# Antibody variants against a DUF3263 domain-containing protein

Target, a DUF3263 domain-containing protein: MTDGGQAGDTGDTGGAAADATPGPLTPAEAAVLAYEGHSWPGPGAKERAIREALGLTPVSYYQLLNALMDDPRALAHAPGTVNRLRRIRAAQRARR

Starting antibody Fv, with heavy (HC) and light (LC) chains each numbered sequentially: VH: QITLKESGPTLVKPTQTLTLTCTVSGFSLTKYAVHWIRQPPGKALEWLGVINVFDIKVYNAAFMSRLTITKDNSKNQVVLTMNNMDPVDTATYYCARWGPGGIGFGYWGQGTLVTVSS VL: DIQMTQSPSSLSASVGDRVTITCKASQDIGSKLAWYQQKPGKAPKLLIYDASTRATGVPDRFSGSGYGTDFTFTISSLQPEDIATYFCQQEFDTSATFGQGTKLEIK

Here is the predicted structure of the unmutated complex.
């Protein structure tokens, strides 16, 4: 009866960004960032949740996420998540 | 045990607004997104849009100016509203859910044929 | 939008024949392609996803292959119950697009 898809607690982001806040994220943008803060049991579970709960393909999801990583609104909204993802991307680009 | 069922009018006049209701059973709208897809007679399926668990909607760009999808989680209902109907909108309308195993549209309603004519 | 072009539009074959249907995407979609069977008056049924993986309960006479833009669906030995329209769908973009279908008839 109940399916097991789960959006568990996102890791709490630390302190907020500076007092000035860029414009709000759309609900879809905020959901994507929340999913990136969530601890997933594996990549299959994340993809199922993206499709089943968000109704997005993983390609669409990651296209939106990549755009958000460079967006000041996203940094203001979830600074811990965005800074972590930027560090991971920078490390991957340095390795090539 | 998972079911989706479309209901609403089967005949609509041009320029009128179509409202269809998808009633779901065996799963919760707080856990799963629901999609609307239509099929004109003898033609390809056309994806119309999706409403997700946060009430976020994504619409096919070709329809977004006249399409609204809403839901009521407590009634297990997803509602499609399409304005300014035209005879080319004659189609069987389906609601659908992503299936088990993580991919594809595995659950479909039976569909309801909507005819748009004078 | 990603356009899906399917061929042939119809075909007629005998029980036991090997049947092949193709689908071409207007851009590279990797392996993100599904195949459906639709019998008259019924909703579609998912057969193949991720280009080549059979859905649960689907007989192994149904198979798919391809990557990028060119995809093939095969019924290895046609059965009478396989009379249906078959169509592809790209799973790459959230705004799904479908091929126009191939109507399969038994001689």
């Amino acid at each position: 009866m109940t399916d097991g898809g789960q959006a568990g607690d996102t890791g709490d982001t630390g302190g907020a960004a500076a007092d000035a806040t860029p414009g709000p994220l759309t609900p879809a943008e905020a959901a994507v960032l929340a999913y990136e803060g969530h601890s997933w049991p594996g990549p299959g579970a994340k993809e199922r949740a993206i499709r089943e709960a968000l109704g997005l393909t993983p390609v669409s999801y990651y296209q939106l996420l990549n755009a958000l990583m460079d967006d000041p609104r996203a940094l203001a909204h979830a600074p811990g998540t965005v800074n972590r993802l930027r560090r991971i991307r920078a490390a991957q680009r340095a390795r090539r | 045990q998972i079911t989706l069922k479309e209901s609403g009018p089967t005949l609509v006049k041009p320029t009128q607004t179509l409202t269809l209701t998808c009633t779901v059973s065996g799963f919760s709208l707080t856990k799963y997104a629901v999609h609307w897809i239509r099929q004109p007679p003898g033609k390809a399926l056309e994806w119309l849009g999706v409403i997700n668990v946060f009430d976020i909607k994504v619409y096919n760009a070709a329809f977004m100016s006249r399409l609204t999808i809403t839901k009521d989680n407590s009634k297990n209902q997803v509602v499609l509203t399409m304005n300014n109907m035209d005879p080319v909108d004659t189609a069987t309308y389906y609601c659908a859910r992503w299936g088990p195993g993580g991919i594809g549209f595995g659950y479909w309603g039976q569909g309801t044929l909507v005819t748009v004519s004078s | 939008d990603i356009q899906m072009t399917q061929s042939p539009s119809s075909l007629s074959a005998s029980v036991g024949d090997r049947v092949t249907i193709t689908c071409k995407a207007s851009q590279d979609i990797g392996s993100k392609l599904a195949w459906y069977q639709q019998k008259p008056g019924k909703a579609p049924k998912l057969l193949i996803y991720d280009a080549s993986t059979r859905a649960t309960g689907v007989p192994d006479r149904f198979s798919g292959s391809g990557y990028g833009t060119d995809f093939t669906f095969t019924i290895s030995s046609l059965q009478p119950e396989d009379i249906a329209t078959y169509f592809c769908q790209q799973e790459f973009d959230t705004s799904a697009t479908f091929g126009q279908g191939t109507k399969l008839e038994i001689k």

All structures and outcomes here are computed predictions, plausible but untested by experiment.

## Round 1: HC Asn52→Tyr, Trp98→Arg and Ile103→Asp

HC Asn52 rests against target Leu54 and hydrogen-bonds to its backbone, HC Trp98 lies against target Arg51, and HC Ile103 has no lasting contact. What do tyrosine, arginine and aspartate do here?

Result: The modelled interaction gets weaker, so the start remains the working design. No reliable pose emerges to show which mutation is responsible.

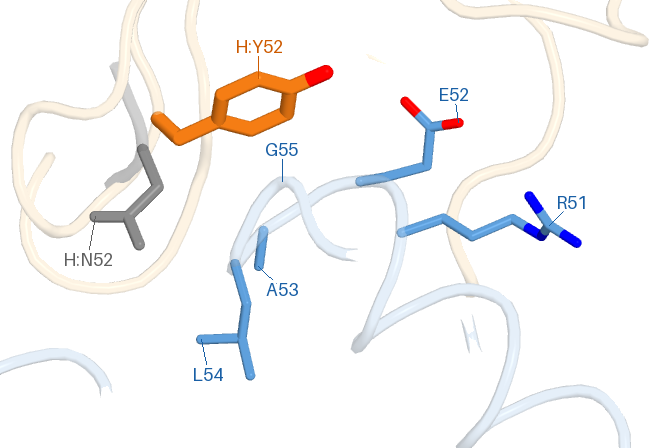
HC Asn52→Tyr near target Leu54, with the old side chain gray, the new one orange and target residues blue. Throughout, dashed lines are the polar contacts of just the one model drawn; the discussion ignores those that don't recur across predictions.

## Round 2: HC Phe54→Tyr

HC Phe54 sits against target Ala31 and Leu54. Does adding a hydroxyl matter?

Result: The modelled interaction becomes much stronger, and this becomes the working design. Tyrosine keeps both contacts, and LC Glu91 gains a backbone hydrogen bond to target Arg51. A polar tip may suit the edge of this nonpolar patch, though the contacts hardly explain so large a gain.

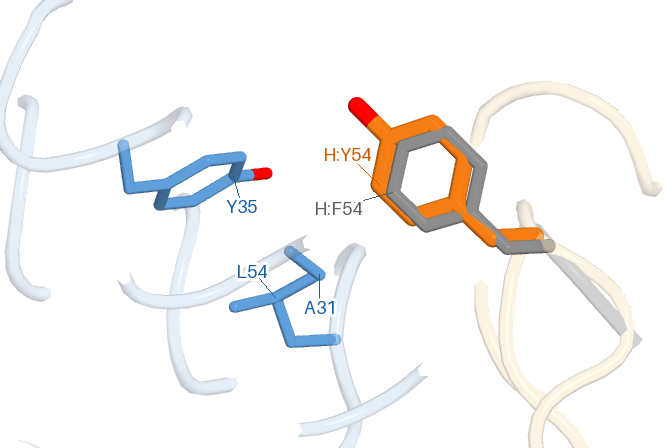
HC Phe54→Tyr beside target Ala31, Tyr35 and Leu54.

## Round 3: HC Ile56→Met and Ile103→Arg, LC Phe92→Tyr

HC Ile56 touches target Pro27 and Ala28, while HC Ile103 lacks a steady partner. LC Phe92 meets target Val59, and its backbone hydrogen-bonds to target Thr57. How do methionine, arginine and tyrosine compare?

Result: A stronger modelled interaction carries all three mutations forward. In a shifted pose, HC Met56 touches target Ala28 and Leu56, and HC Tyr54 adds target Pro27 and Ala28. LC Tyr92 keeps the old contacts, HC Arg103 remains unengaged, and LC Thr94 loses its backbone bond to target Ser60. Fuller nonpolar packing may explain the gain.

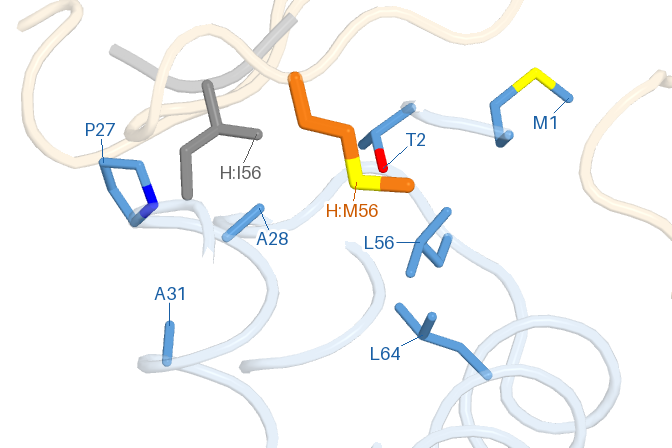
HC Ile56→Met among target Pro27, Ala28 and Leu56.

## Round 4: HC Asn52→Glu and Gly101→Leu, LC Tyr92→Arg

HC Asn52 bonds to target Leu54, HC Gly101 grazes target Arg48 and Glu52, and LC Tyr92 meets target Thr57 and Val59. What follows from two charges and a leucine?

Result: The modelled interaction weakens sharply, leaving no dependable pose. One possible cause is that glutamate cannot donate asparagine's hydrogen bond.

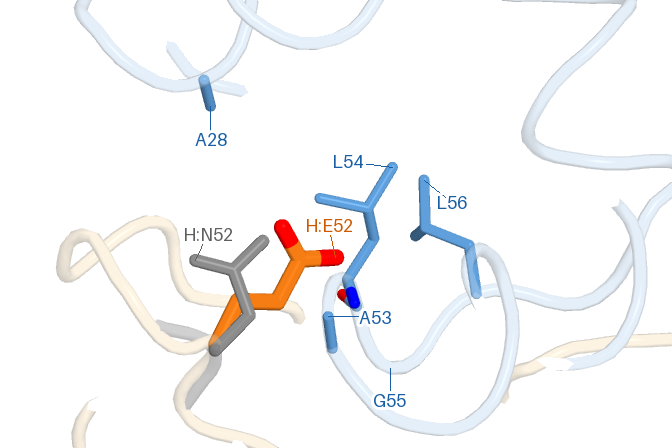
HC Asn52→Glu, overlaid on the earlier pose near target Leu54.

## Round 5: HC Ala33→Met

HC Ala33 pairs backbone to backbone with target Glu52. What does a longer side chain do?

Result: This single mutation makes the modelled interaction much weaker, and the antibody's placement becomes uncertain. The closely paired backbones probably leave no room for methionine.

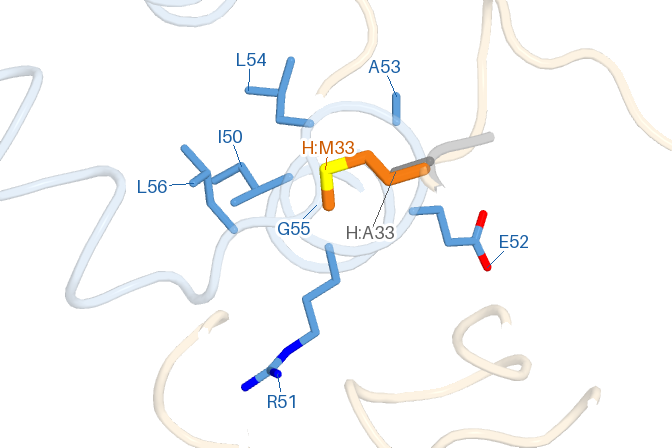
HC Ala33→Met, overlaid on the earlier pose near target Glu52.

## Round 6: HC Val58→Trp, LC Lys32→Glu and Glu91→Trp

HC Val58 brushes target Leu56. LC Lys32 forms a salt bridge with target Glu47 near the like-charged target Arg51, to which LC Glu91 hydrogen-bonds. How do two tryptophans and a charge reversal fare?

Result: The modelled interaction is weaker. LC Glu32 pairs with target Arg51 and both tryptophans find packing, but the pose moves. HC Met56 and LC Thr94 lose target Leu56, and HC Tyr54 loses target Ala28, which may outweigh the additions.

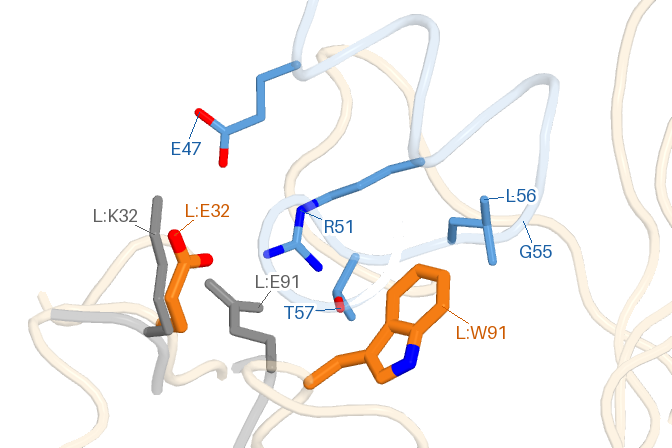
LC Glu91→Trp and Lys32→Glu near target Glu47 and Arg51.

## Round 7: HC Ala33→Ile and Trp98→Tyr, LC Tyr92→Leu

HC Ala33 bonds to target Glu52, HC Trp98 covers target Arg51, and LC Tyr92 meets target Thr57 and Val59. What happens with isoleucine, tyrosine and leucine?

Result: The modelled interaction gets far weaker, with no trustworthy pose. Crowding at HC 33 would fit round 5, but is not isolated here.

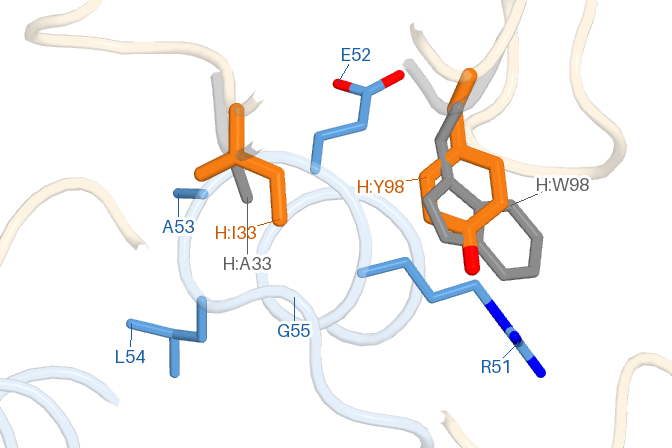
HC Ala33→Ile and Trp98→Tyr near target Arg51 and Glu52.

## Round 8: HC Val50→Thr and Trp98→Glu, LC Thr94→Phe

HC Val50 skims target Gly55, and HC Trp98 contacts target Arg51. LC Thr94 touches target Leu56 and hydrogen-bonds to target Thr57 and Ser60. How do threonine, glutamate and phenylalanine perform?

Result: The modelled interaction is greatly weakened and the pose unresolved. Phenylalanine's bulk and lack of a hydroxyl plausibly contribute.

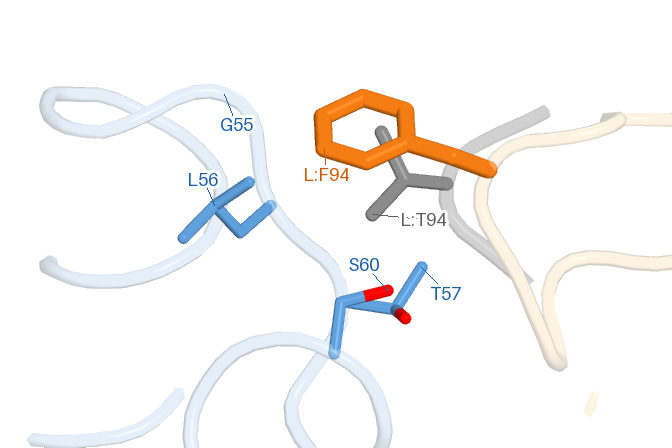
LC Thr94→Phe, overlaid on the earlier pose near target Thr57 and Ser60.

## Round 9: HC Lys31→Arg and Pro100→Tyr, LC Glu91→Asp

HC Lys31 grazes target Glu52 and Ala53, HC Pro100 has no regular partner, and LC Glu91's backbone bonds to target Arg51. What do arginine, tyrosine and aspartate change?

Result: The modelled interaction stays about the same, and the working design stands. In a shifted pose, LC Asp91 swaps the backbone bond for a salt bridge with target Arg51, perhaps an even trade. Neither HC mutation adds contacts.

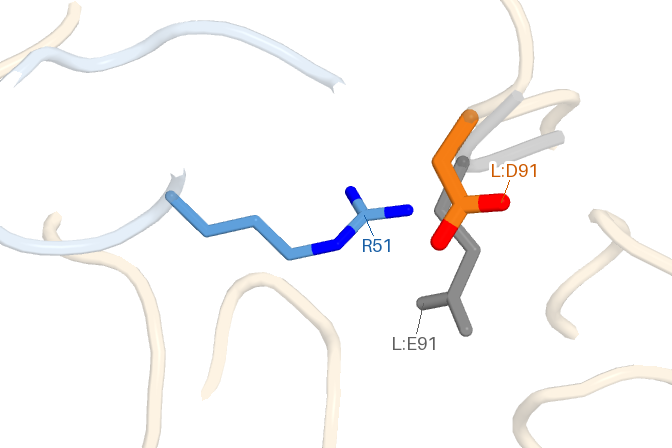
LC Glu91→Asp beside target Arg51.

## Round 10: HC Tyr32→Lys, Met56→Phe and Gly99→Phe

HC Tyr32 leans on target Glu52, HC Met56 touches target Ala28 and Leu56, and HC Gly99 makes no lasting contact. What comes of a lysine and two phenylalanines?

Result: The modelled interaction ends up much weaker, although HC Lys32 forms a salt bridge with target Glu52 and HC Phe56 covers target Pro27, Ala28 and Ala31. The pose changes, separating HC Tyr54 from target Pro27 and Ala28, and LC Lys32 from target Glu47. Those losses may dominate.

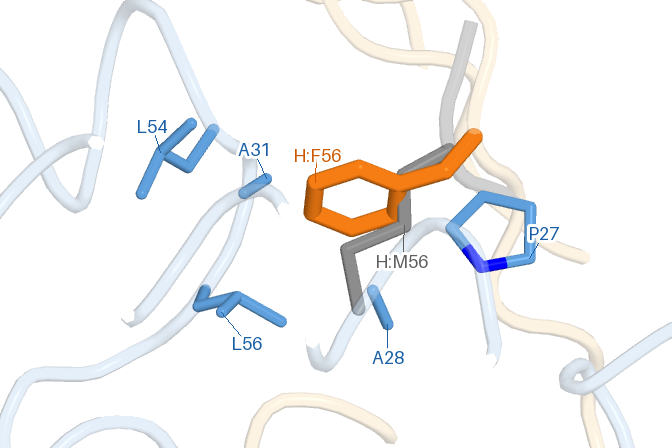
HC Met56→Phe near target Pro27, Ala28 and Ala31, with the old binder overlaid on the new pose.

## Round 11: HC Gly99→Phe

HC Gly99 has no steady target partner. What does phenylalanine do alone?

Result: It makes the modelled interaction far weaker. The ring only brushes target Glu52, while HC Tyr54 loses target Ala28 and LC Glu91 loses target Arg51 as the antibody moves. Glycine probably permits a loop shape that phenylalanine disturbs.

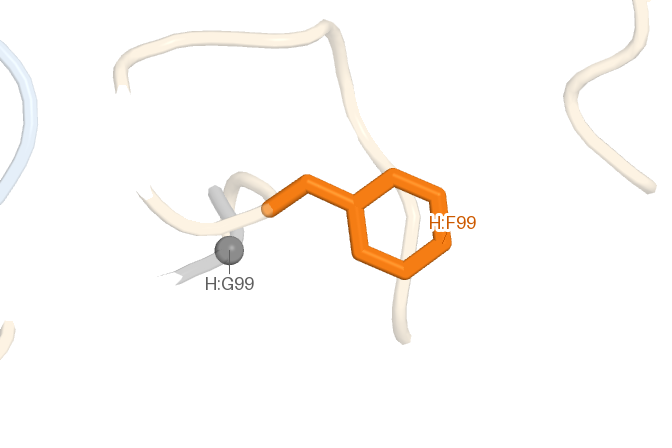
HC Gly99→Phe, with no target residue near enough to draw.

## Round 12: HC Asn52→Ile and Pro100→Asn, LC Thr94→Ser

HC Asn52 bonds to target Leu54, HC Pro100 lacks a stable contact, and LC Thr94 engages target Leu56, Thr57 and Ser60. How do isoleucine, asparagine and serine compare?

Result: The modelled interaction weakens greatly, without a credible pose. Isoleucine's side chain cannot hydrogen-bond, and serine lacks threonine's methyl for packing; either could matter.

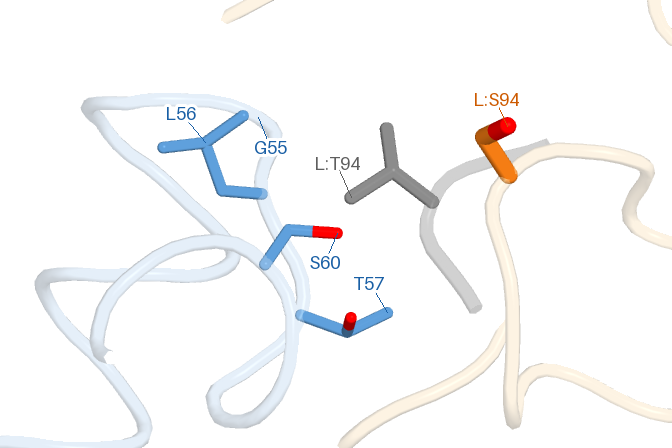
LC Thr94→Ser, overlaid on the earlier pose near target Leu56, Thr57 and Ser60.

## Round 13: HC Val53→Trp and Gly101→Arg

HC Val53 touches target Ala53 and pairs with its backbone, while HC Gly101 skims target Arg48 and Glu52. What do larger residues bring?

Result: A much weaker modelled interaction follows, despite HC Arg101 engaging target Arg48 and Glu52. HC Trp53 loses the backbone pairing, HC Tyr54 leaves target Leu54, and LC Thr94's backbone releases target Thr57. The new contacts apparently cannot replace that close fit.

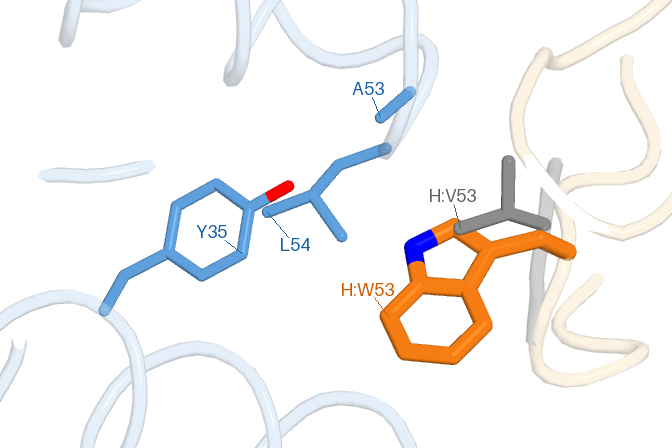
HC Val53→Trp near target Tyr35, Ala53 and Leu54.

## Round 14: HC Val53→Ile, Tyr54→Asp and Trp98→Ala

HC Val53 pairs with target Ala53, HC Tyr54 spans target Pro27, Ala28, Ala31 and Leu54, and HC Trp98 covers target Arg51. What happens with isoleucine, aspartate and alanine?

Result: The modelled interaction gets weaker. HC Ile53 preserves valine's contacts in a shifted pose, but HC Asp54 and Ala98 scarcely reach the target. Lost packing is a likely cause.

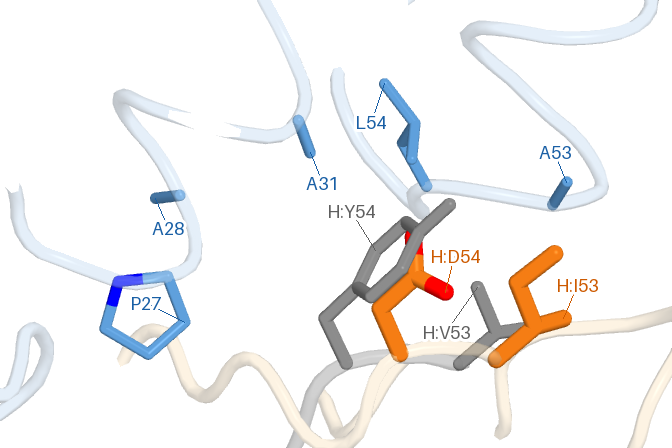
HC Tyr54→Asp and Val53→Ile near target Ala31, Ala53 and Leu54.

## Round 15: HC Lys31→Arg, LC Tyr92→Gln and Thr94→Tyr

HC Lys31 grazes target Glu52 and Ala53, while LC Tyr92 and Thr94 together hold target Leu56, Thr57, Val59 and Ser60. How do arginine, glutamine and tyrosine fare?

Result: The modelled interaction is far weaker and no pose is convincing. Since HC Arg31 appeared tolerated in round 9, the LC mutations are the likelier cause.

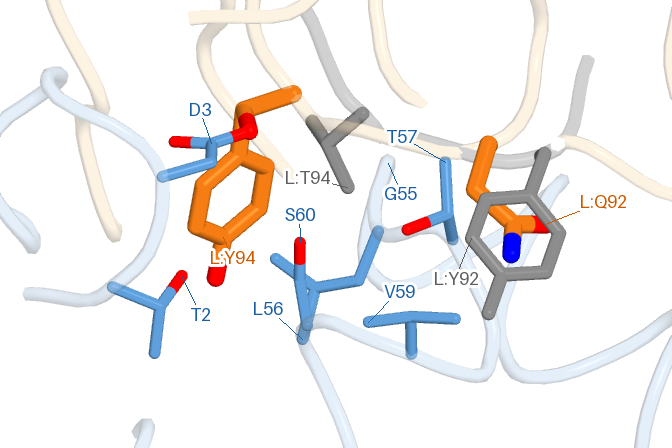
LC Thr94→Tyr and Tyr92→Gln near target Thr57, Val59 and Ser60.

## Round 16: HC Ala33→Leu, LC Asp93→Tyr

HC Ala33 pairs with target Glu52, and LC Asp93 lightly touches target Thr57 and Ser60. What do leucine and tyrosine change?

Result: The modelled interaction becomes much weaker. LC Tyr93 reaches target Gln6 and Val59, but HC Leu33 touches target Glu52 without the backbone bond. Bulk at HC 33 again seems to force the backbones apart.

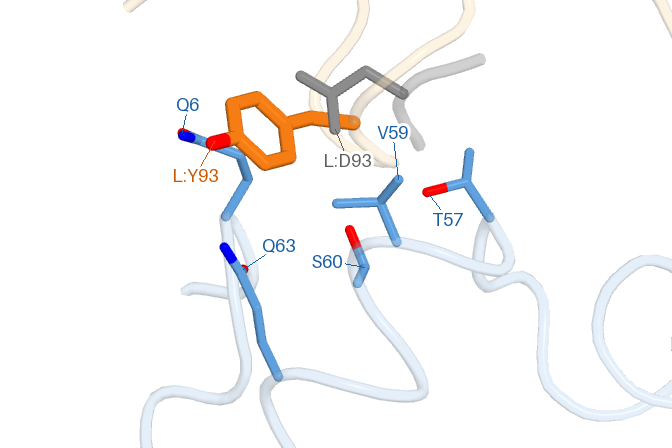
LC Asp93→Tyr near target Gln6, Val59 and Ser60.

## Round 17: HC Trp98→Leu, LC Ser95→Gln

HC Trp98 lies against target Arg51, and LC Ser95 has no consistent contact. What follows from leucine and glutamine?

Result: The modelled interaction gets stronger, and both mutations join the working design. HC Leu98 touches both target Arg51 and Glu52, while LC Gln95 stays unengaged. Leucine may fit their carbon stems better, though neither mutation is tested alone.

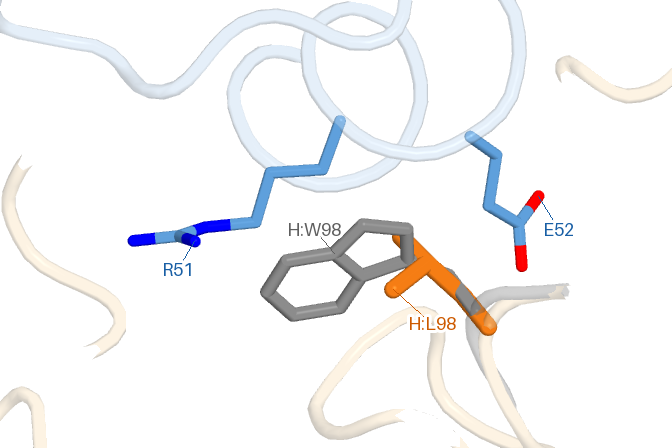
HC Trp98→Leu beside target Arg51 and Glu52.

## The best design

The round 17 variant ranks highest, with a modelled interaction much stronger than the start's. It carries HC Phe54→Tyr, Ile56→Met, Trp98→Leu and Ile103→Arg, plus LC Phe92→Tyr and Ser95→Gln. In its confidently predicted interface, HC Arg103 forms a salt bridge with target Glu47, though it also lies against the like-charged target Arg51.

Final sequence: VH: QITLKESGPTLVKPTQTLTLTCTVSGFSLTKYAVHWIRQPPGKALEWLGVINVYDMKVYNAAFMSRLTITKDNSKNQVVLTMNNMDPVDTATYYCARLGPGGRGFGYWGQGTLVTVSS VL: DIQMTQSPSSLSASVGDRVTITCKASQDIGSKLAWYQQKPGKAPKLLIYDASTRATGVPDRFSGSGYGTDFTFTISSLQPEDIATYFCQQEYDTQATFGQGTKLEIK

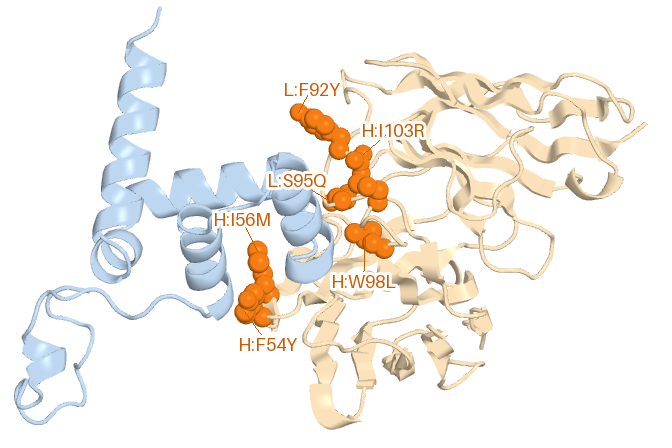
The final complex, with the target pale blue, the binder pale orange and mutated side chains as orange spheres.

## What this target wants

The predictions favor close hydrogen bonding to the backbone of target Glu52 through Leu54, using alanine at HC 33, asparagine at HC 52 and a modest side chain at HC 53. Around this, they favor tyrosine at HC 54 and flexible methionine at HC 56 on the nonpolar patch near target Ala28, with leucine at HC 98 against target Arg51 and Glu52. An aromatic residue at LC 92 and threonine at LC 94 suit the stretch from target Leu56 to Ser60.

They disfavor bulk at HC 33 and HC 99 and, on evidence from combined mutations, rings at LC 94 or replacing HC Asn52. Extra packing or salt bridges bring no predicted benefit when the central backbone bonds are lost.